Tuning a nanobody against a Shewanella DUF3081 family protein

The starting design was a 123-residue nanobody that sat with all three CDR loops against a DUF3081 family protein from Shewanella, covering a helix and the nearby loops and strands. All structures and binding effects described here came from computational prediction, not from experiments.

Target sequence: MNHAINMTQALRVYALVIDKGTKAQDSQQANTQQLNTESDDNSYCYEEMLAWSDYDGYTAYLKYNQVTLTLLFHGKYLLDYPSDAKLAAFIQKLNKLANEVK

Starting nanobody: QVQLQESGGGLVQAGGSLRLSCAASGRTFGLFAMGWFRQAPGKEREFVTAISARGGDTNYADSVKGRFTISRDNAKNTAYLQMNSLKPEDTAVYYCAGNVLGDLTGPEYVNYWGQGTQVTVSS

Predicted complex (target, then binder):
């Protein structure tokens, strides 16, 4: 089963979420069930995709429906997912959002 | 939609100085690493320098260390490249670049490119 992540697409989606999304704290004032905890201070949400990074941007994160993609230097990444079905849905969502970036 | 626009290019004599600016649109400038690439005629676009999103780290190509300084002003959504002791081999189109990871080791991971500004160093 091949679920390879295209790093160029993932970075474009991260930038899209940051650019078009809303800060999770601003959305949180009205609705708390979608959003998590202390990492949300610098997180953005666009079409249910969450994006955040560490302080100086060495590590970036995308999260959608229990799947977290961690983007690292040198084109490396990590995936945390509860099932192959959830991972496949994440990749489909990632591809959909990547197609909005021109 | 982040857009980057360079300014400050031009013609300068060898040994002279120029300061390039890169103005960014949008509210998220402080979340991106910023950098400069350059492309001389007939050559590939090459890395010049980068600065992390909050300015804590800088990195320079060996060919420009000690002569060029990158900085940023996140309140003004602007990155700067101070170029001193310019040489004819610095002649190129200079491109501002933005990247969410802070690792601008090559152009393939750049999220945003400027349109470029010409720097010409005469002997």
């Amino acid at each position: 089963m091949n679920h390879a992540i295209n790093m160029t697409q993932a970075l474009r989606v991260y930038a899209l979420v940051i650019d078009k999304g809303t800060k999770a704290q601003d959305s949180q004032q009205a609705n708390t069930q979608q959003l998590n905890t202390e990492s949300d201070d610098n997180s953005y949400c666009y079409e249910e995709m969450l994006a955040w990074s560490d302080y100086d941007g060495y590590t970036a994160y995308l999260k959608y429906n229990q799947v977290t993609l961690t983007l690292l230097f040198h084109g490396k990444y990590l995936l945390d997912y509860p099932s192959d079905a959830k991972l496949a849905a994440f990749i489909q969502k990632l591809n959909k959002l990547a197609n909005e970036v021109k | 939609q982040v857009q980057l626009q360079e300014s400050g290019g031009g013609l300068v004599q060898a040994g002279g100085s120029l300061r390039l600016s890169c103005a960014a649109s949008g509210r998220t400038f402080g979340l991106f690493a910023m950098g400069w690439f350059r492309q001389a005629p007939g050559k590939e676009r090459e890395f010049v320098t980068a600065i992390s999103a909050r300015g804590g780290d800088t990195n320079y190509a060996d060919s420009v260390k000690g002569r060029f300084t990158i900085s940023r002003d996140n309140a003004k959504n602007t990155a700067y490249l101070q170029m001193n002791s310019l040489k004819p081999e610095d002649t190129a189109v200079y491109y501002c670049a933005g990247n969410v990871l802070g690792d601008l080791t090559g152009p393939e991971y750049v999220n945003y490119w400027g349109q470029g500004t010409q720097v010409t160093v005469s002997s």

Numbering is sequential along each chain and follows no antibody scheme. In CDR1, Thr28 and Leu31 rested on Ile18 of the target helix. CDR2 hydrogen-bonded to the target loop spanning Tyr55 to Tyr58. In CDR3, Leu101 nestled among target Leu11, Ala60, Leu71 and Phe73, Asp103 bonded to the backbone of target His74, and Val100 and Tyr109 lay against the helix. Every swap below was in the binder, and each variant was compared with the parent sequence, meaning the best design up to then.

When the binder took on T28V/L101F/D103A/N111W, its complex was predicted to form less readily. No reliable pose emerged, so the new contacts were unknown. Phenylalanine may have crowded the hydrophobic site of binder Leu101, and alanine had no side-chain group to bond with target His74.

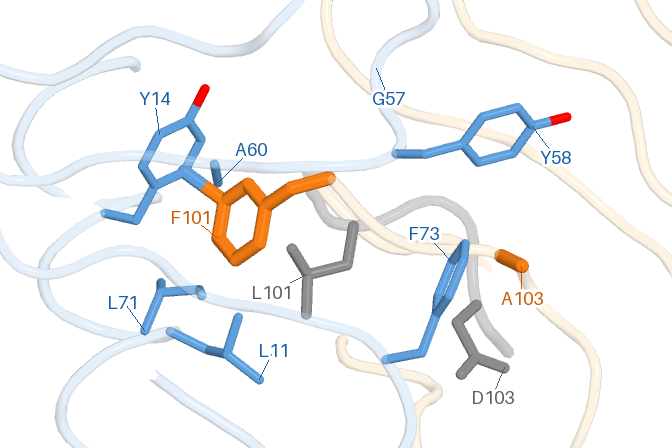
L101F/D103A near target Leu11, Leu71 and Phe73, with old side chains gray, new ones orange and target residues blue. Dashes in these pictures mark polar contacts in a single prediction; the text follows the consensus of the predictions, so the two can differ.

The affinity prediction for G56S/L101D was a decline from the parent sequence. Binder Gly56 had only grazed target Asp56, whereas Leu101 had been surrounded by nonpolar side chains. Burying a carboxylate there would be costly, a plausible explanation that the uncertain pose could not confirm.

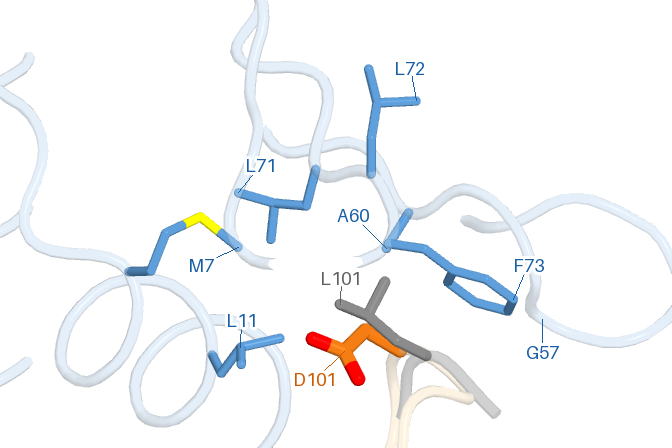
L101D, laid onto the earlier design's pose, among target Leu11, Ala60, Leu71 and Phe73.

For the R54Y/E108S variant, the predicted strength of binding shrank. Binder Arg54 had lain against target Tyr55 and bonded to its backbone, while Glu108 hardly reached target Thr8. The arginine seemed the greater loss, though the variant could not be placed with confidence.

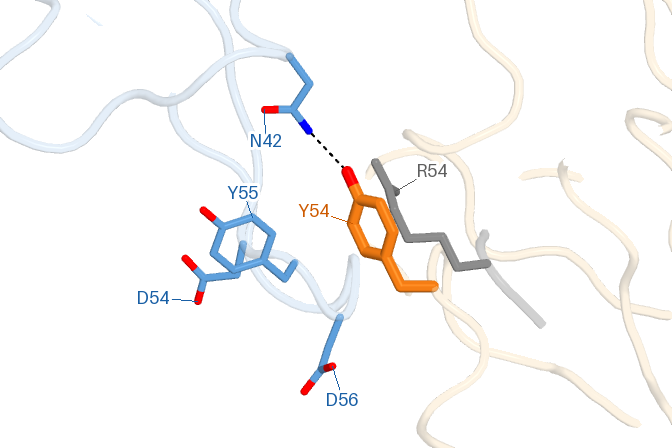
R54Y beside target Tyr55 and Asp56.

S52T/A53S, when placed in the parent sequence, shifted modelled binding favorably, and both swaps were kept. Binder Thr52 preserved serine's hydrogen bond to target Asp56 and, with its extra methyl group, also touched Tyr58. Binder Ser53 bonded to the backbone of target Asp56, which alanine had only brushed. The binder's Gly56 backbone gained a bond to that aspartate too, and binder Asp57 no longer held its like charge close by. A better polar fit around target Asp56 probably explained the gain.

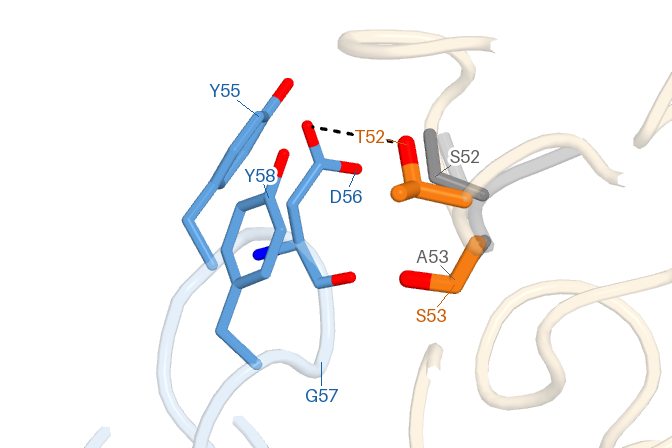
S52T/A53S against target Asp56 and Tyr58.

With T52S/L101T/G102A, the binder was expected to bind far less tightly, and its pose was unresolved. Threonine offered less hydrophobic surface than binder Leu101, and alanine may have disturbed the backbone hydrogen bond between binder Gly102 and target Gly57.

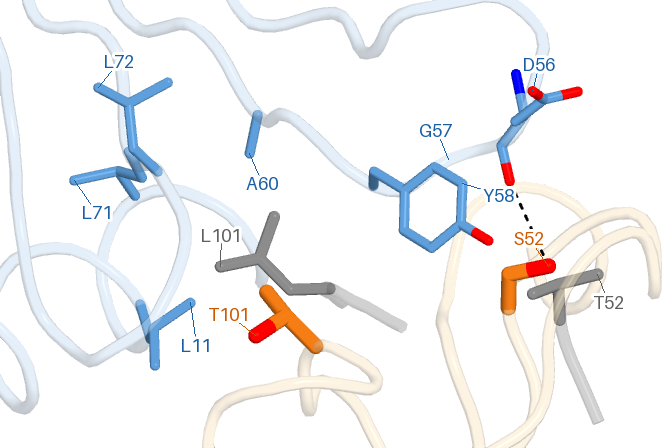
L101T/T52S near target Leu11, Asp56, Tyr58 and Leu71.

Once the binder underwent T28Q/L31V/R54N/D57Y, the complex was predicted to form much less readily. The old CDR1 residues had covered target Ile18 and Tyr44, and the old CDR2 residues had bonded to target Tyr55 and Tyr58. Disturbing both patches may have been too much, but there was no dependable structure to check.

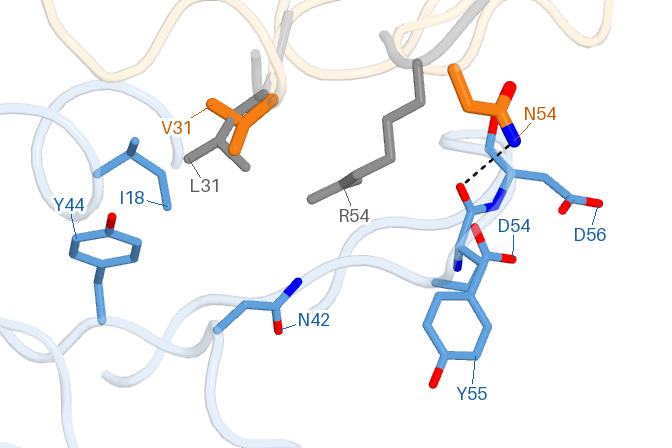
R54N/L31V with target Ile18, Tyr44, Tyr55 and Asp56.

Computed affinity for F32Y/G102P/V110I/N111V improved over the parent sequence, and all four were carried forward. Binder Phe32 had scarcely met target Ile18, but Tyr32 lay across Ala15, Ile18 and Asp19, hydrogen-bonding to Asp19 and the Ala15 backbone. Binder Thr28 and Tyr112 also gained bonds to target Asp19.

In CDR3, Pro102 traded glycine's backbone bond for contact with the rings of target Tyr58 and Phe73, good partners for a nonpolar proline ring. The backbone of binder Ile110 bonded to target Arg12, and Val111 settled against target Leu11 and Arg12, which asparagine had only skimmed. Any of these could have contributed.

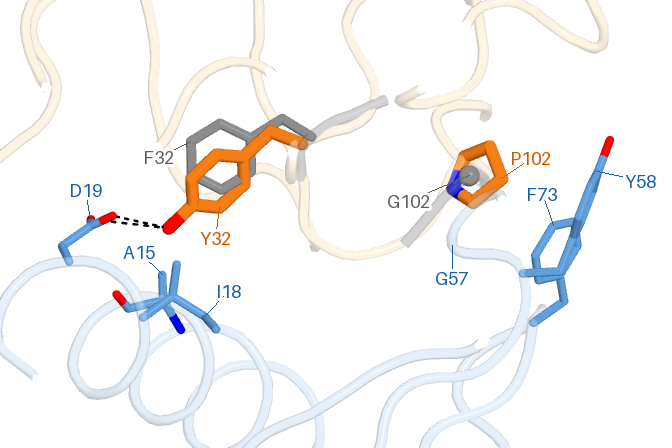
F32Y/G102P with target Ala15, Asp19, Tyr58 and Phe73.

For T52K/G56I/L101F/D103T, predicted binding strength fell sharply, with no trustworthy pose. Small binder residues at 52 and 56 had bonded to target Asp56. Lysine might look like a natural partner for that acid, but bulk could have spoiled the close fit, and the CDR3 swaps also altered residues lying against target Phe73.

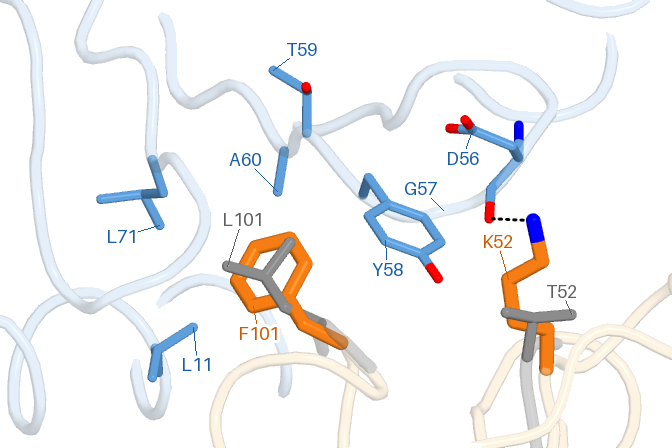
L101F/T52K near target Asp56, Tyr58, Thr59 and Leu71.

Putting Y32F/T52S into the parent sequence shifted modelled binding unfavorably. Binder Phe32 still touched target Ala15 and Ile18 but, lacking the hydroxyl, lost its hydrogen bonds, and binder Thr28 and Tyr112 also let go of target Asp19. Binder Ser52 kept its bond to target Asp56 without threonine's packing. The loss of polar contacts on the helix looked like the larger cost.

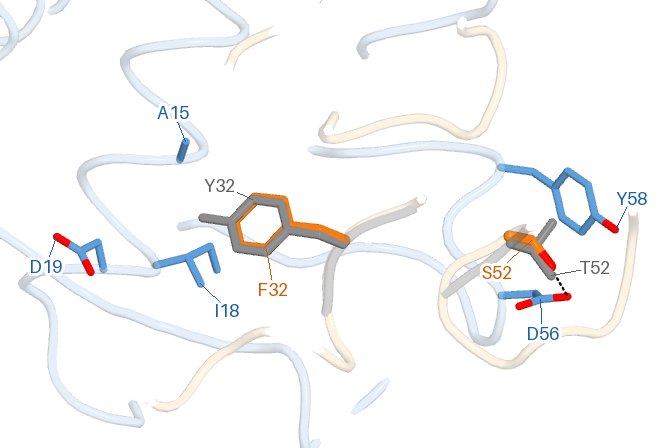
Y32F/T52S beside target Ala15, Asp19 and Asp56.

With S53N/V100F/L101I/P102M, the nanobody was expected to bind less tightly. Binder Asn53 lost serine's bond to the target Asp56 backbone, and Ile101 shifted from target Leu71, Leu72 and Phe73 toward Tyr58 and Ala60. Binder Phe100 reached target Ala15 while Tyr32 lost its hold there, suggesting competition for space. A backbone bond from binder Met102 to target Gly57 apparently did not compensate.

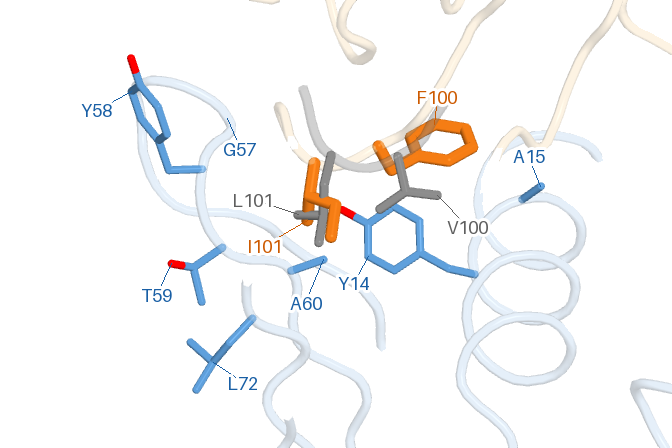
L101I/V100F among target Tyr14, Ala15, Tyr58 and Ala60.

When the binder received Y32L/R54D/D103N, the complex was predicted to form far less readily. Binder Leu32 and Asp54 made no lasting contacts, Asn103 lacked the bond to target His74, and binder Thr52 came away from target Asp56. Placing an acid near that aspartate may have repelled CDR2 just as CDR1 lost its tyrosine bonds.

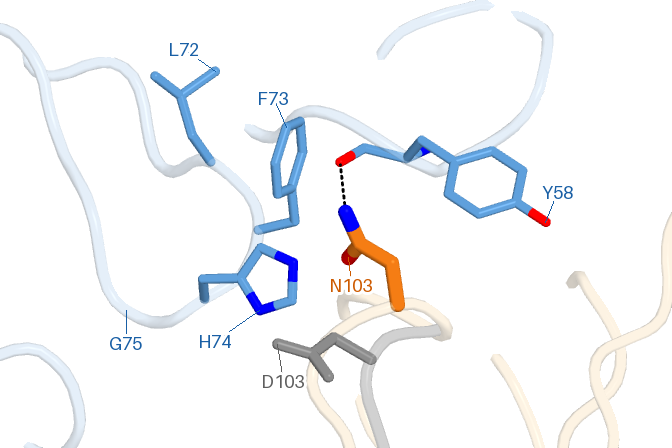
D103N near target Tyr58, Phe73 and His74.

The affinity forecast for R27S/T28F/T52N/D103N was a steep decline from the parent sequence. Binder Arg27 had no steady partner, but Thr28, Thr52 and Asp103 had bonded to target Asp19, Asp56 and His74, respectively. Separate polar anchors were thus changed together, and the unsettled pose left the cause open.

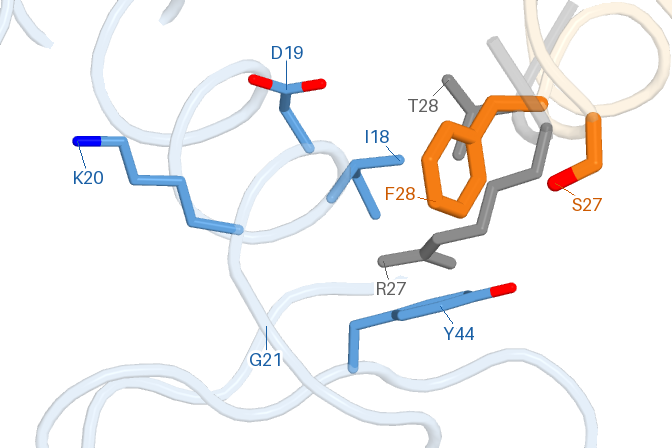
T28F/R27S beside target Ile18, Asp19 and Gly21.

For the T28Y/T52H variant, computed binding strength shrank greatly, and no clear placement emerged. Both binder threonines had combined packing with a hydrogen bond to a target aspartate. Their ring-bearing replacements were perhaps too large to reproduce that short-range geometry.

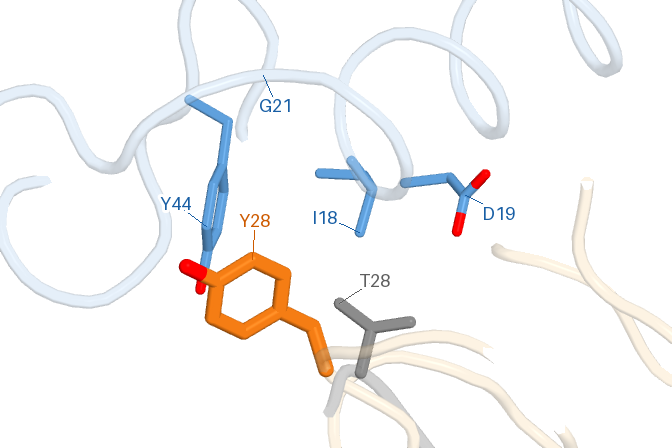
T28Y near target Ile18, Asp19 and Tyr44.

Y32F/T52S/L101I/V111N, introduced into the parent sequence, shifted predicted binding strongly for the worse. The side-chain bonds to target Asp19 vanished, as with Y32F/T52S alone. In addition, binder Ile101 missed target Leu71 and Leu72, and Asn111 exchanged valine's packing for a bond to the target Leu11 backbone. The deeper drop suggested that leucine's shape, valine's nonpolar surface or both mattered.

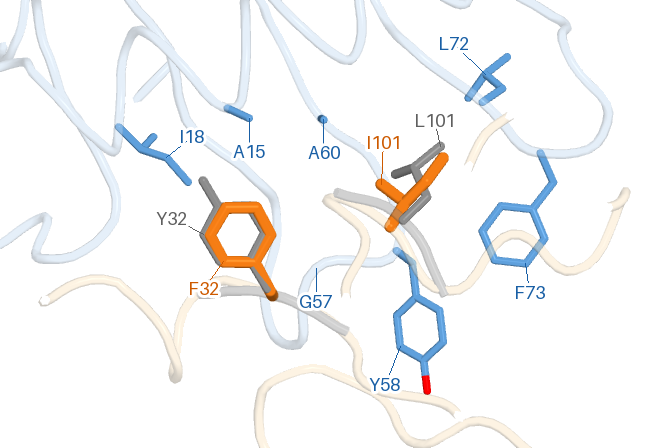
L101I/Y32F with target Ile18, Leu72 and Phe73.

With D57E/P102H/D103F, the binder was expected to bind about as tightly, so the parent sequence stayed. Binder Glu57 met target Tyr58 just as aspartate had. Binder Phe103 gave up the bond to target His74 but spread over Tyr58, Leu72 and Phe73, while binder positions 101 and 102 lost touch with that phenylalanine. Gains and losses seemed to cancel.

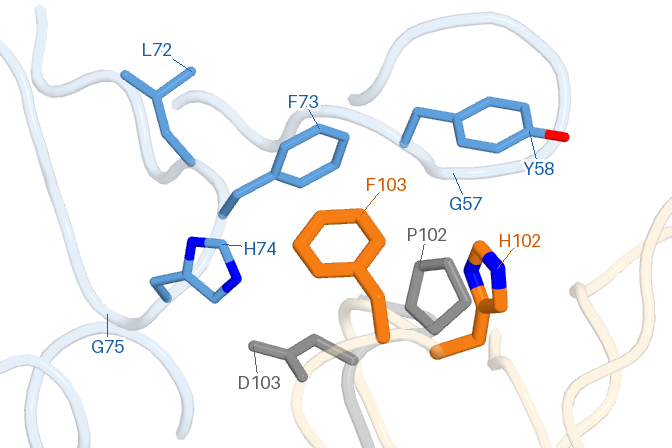
D103F/P102H against target Tyr58, Leu72 and Phe73.

When the binder underwent G30S/D57G/L104F, the complex was predicted to form more readily, and this became the parent sequence. The contacts did not explain it well. Binder positions 30 and 104 had no steady target contact before or after, and Gly57 surrendered aspartate's bond to target Tyr58, although binder Pro102 picked up target Gly57. Removing a negative charge near target Asp56 may have helped.

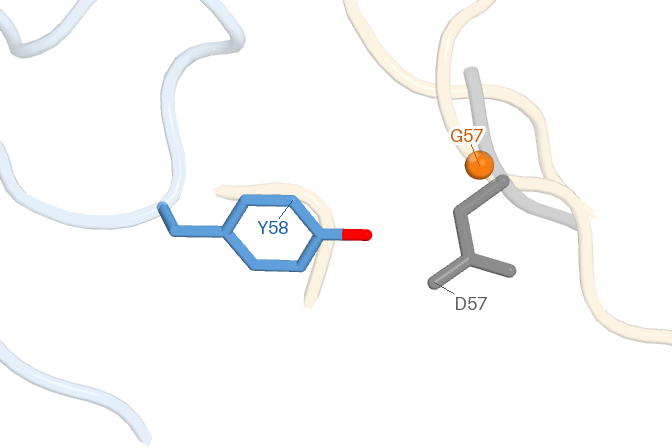
D57G beside target Tyr58.

Predicted affinity for R54Y/T105E declined from the parent sequence. Binder Glu105 gained a hydrogen bond to target His74, and Tyr54 still lay against target Tyr55. However, the bonds to target Asp56 from binder positions 52, 54 and 56 all disappeared. Both variants containing R54Y fared worse, which pointed toward that swap without isolating it.

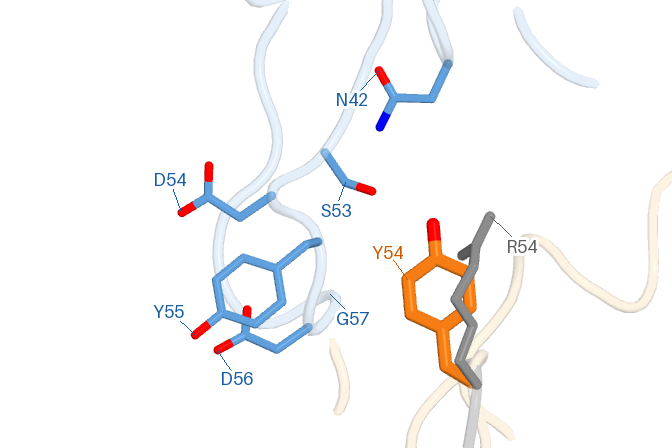
R54Y against target Tyr55, Asp56 and Gly57.

For T52S/G57L, modelled binding strength persisted at about the same level, and the swaps were not kept. Binder Ser52 held the bond to target Asp56 but lost threonine's packing, including on Tyr58. Binder Leu57 now leaned on that ring and the binder's Gly55 backbone bonded to target Asp56, possibly making up the difference.

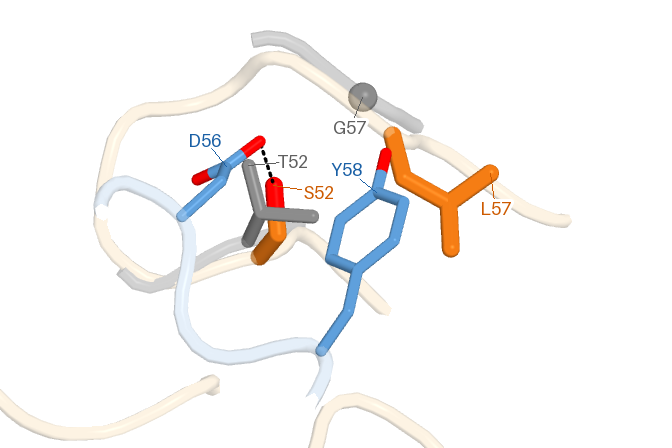
T52S/G57L with target Asp56 and Tyr58.

The best design overall carried G30S/F32Y/S52T/A53S/D57G/G102P/L104F/V110I/N111V. It was predicted to bind far better than the start, with a confidently modelled interface.

Final nanobody: QVQLQESGGGLVQAGGSLRLSCAASGRTFSLYAMGWFRQAPGKEREFVTAITSRGGGTNYADSVKGRFTISRDNAKNTAYLQMNSLKPEDTAVYYCAGNVLPDFTGPEYIVYWGQGTQVTVSS

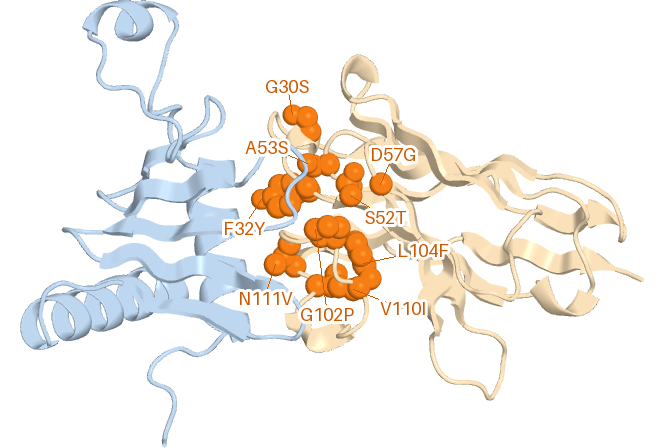
The whole final complex, with the target pale blue, the binder pale orange and side chains that differ from the start as orange spheres.

Along the target helix, the predictions favored nonpolar cover edged with hydrogen bonds. Binder Tyr32, Thr28 and Tyr112 supplied hydroxyls for target Asp19, while binder Leu31, Val100, Tyr109 and Val111 covered the face from target Met7 to Ile18. Around target Asp56, they favored a compact CDR2, with a small hydroxyl side chain at 52, arginine at 54 and glycine at 56. Binder position 57 did not need its acid.

In CDR3, the preferred residues were Leu101 and Pro102 against target Phe73 and its neighbors, with Asp103 bonding to target His74, although phenylalanine at 103 was tolerated in one combination. Every variant that replaced binder Leu101, Arg54, Thr28 or Tyr32, or put something larger than threonine at 52, was predicted to bind worse. Those swaps always came with others, so their individual costs remained uncertain, but they were the ones the predictions most consistently argued against.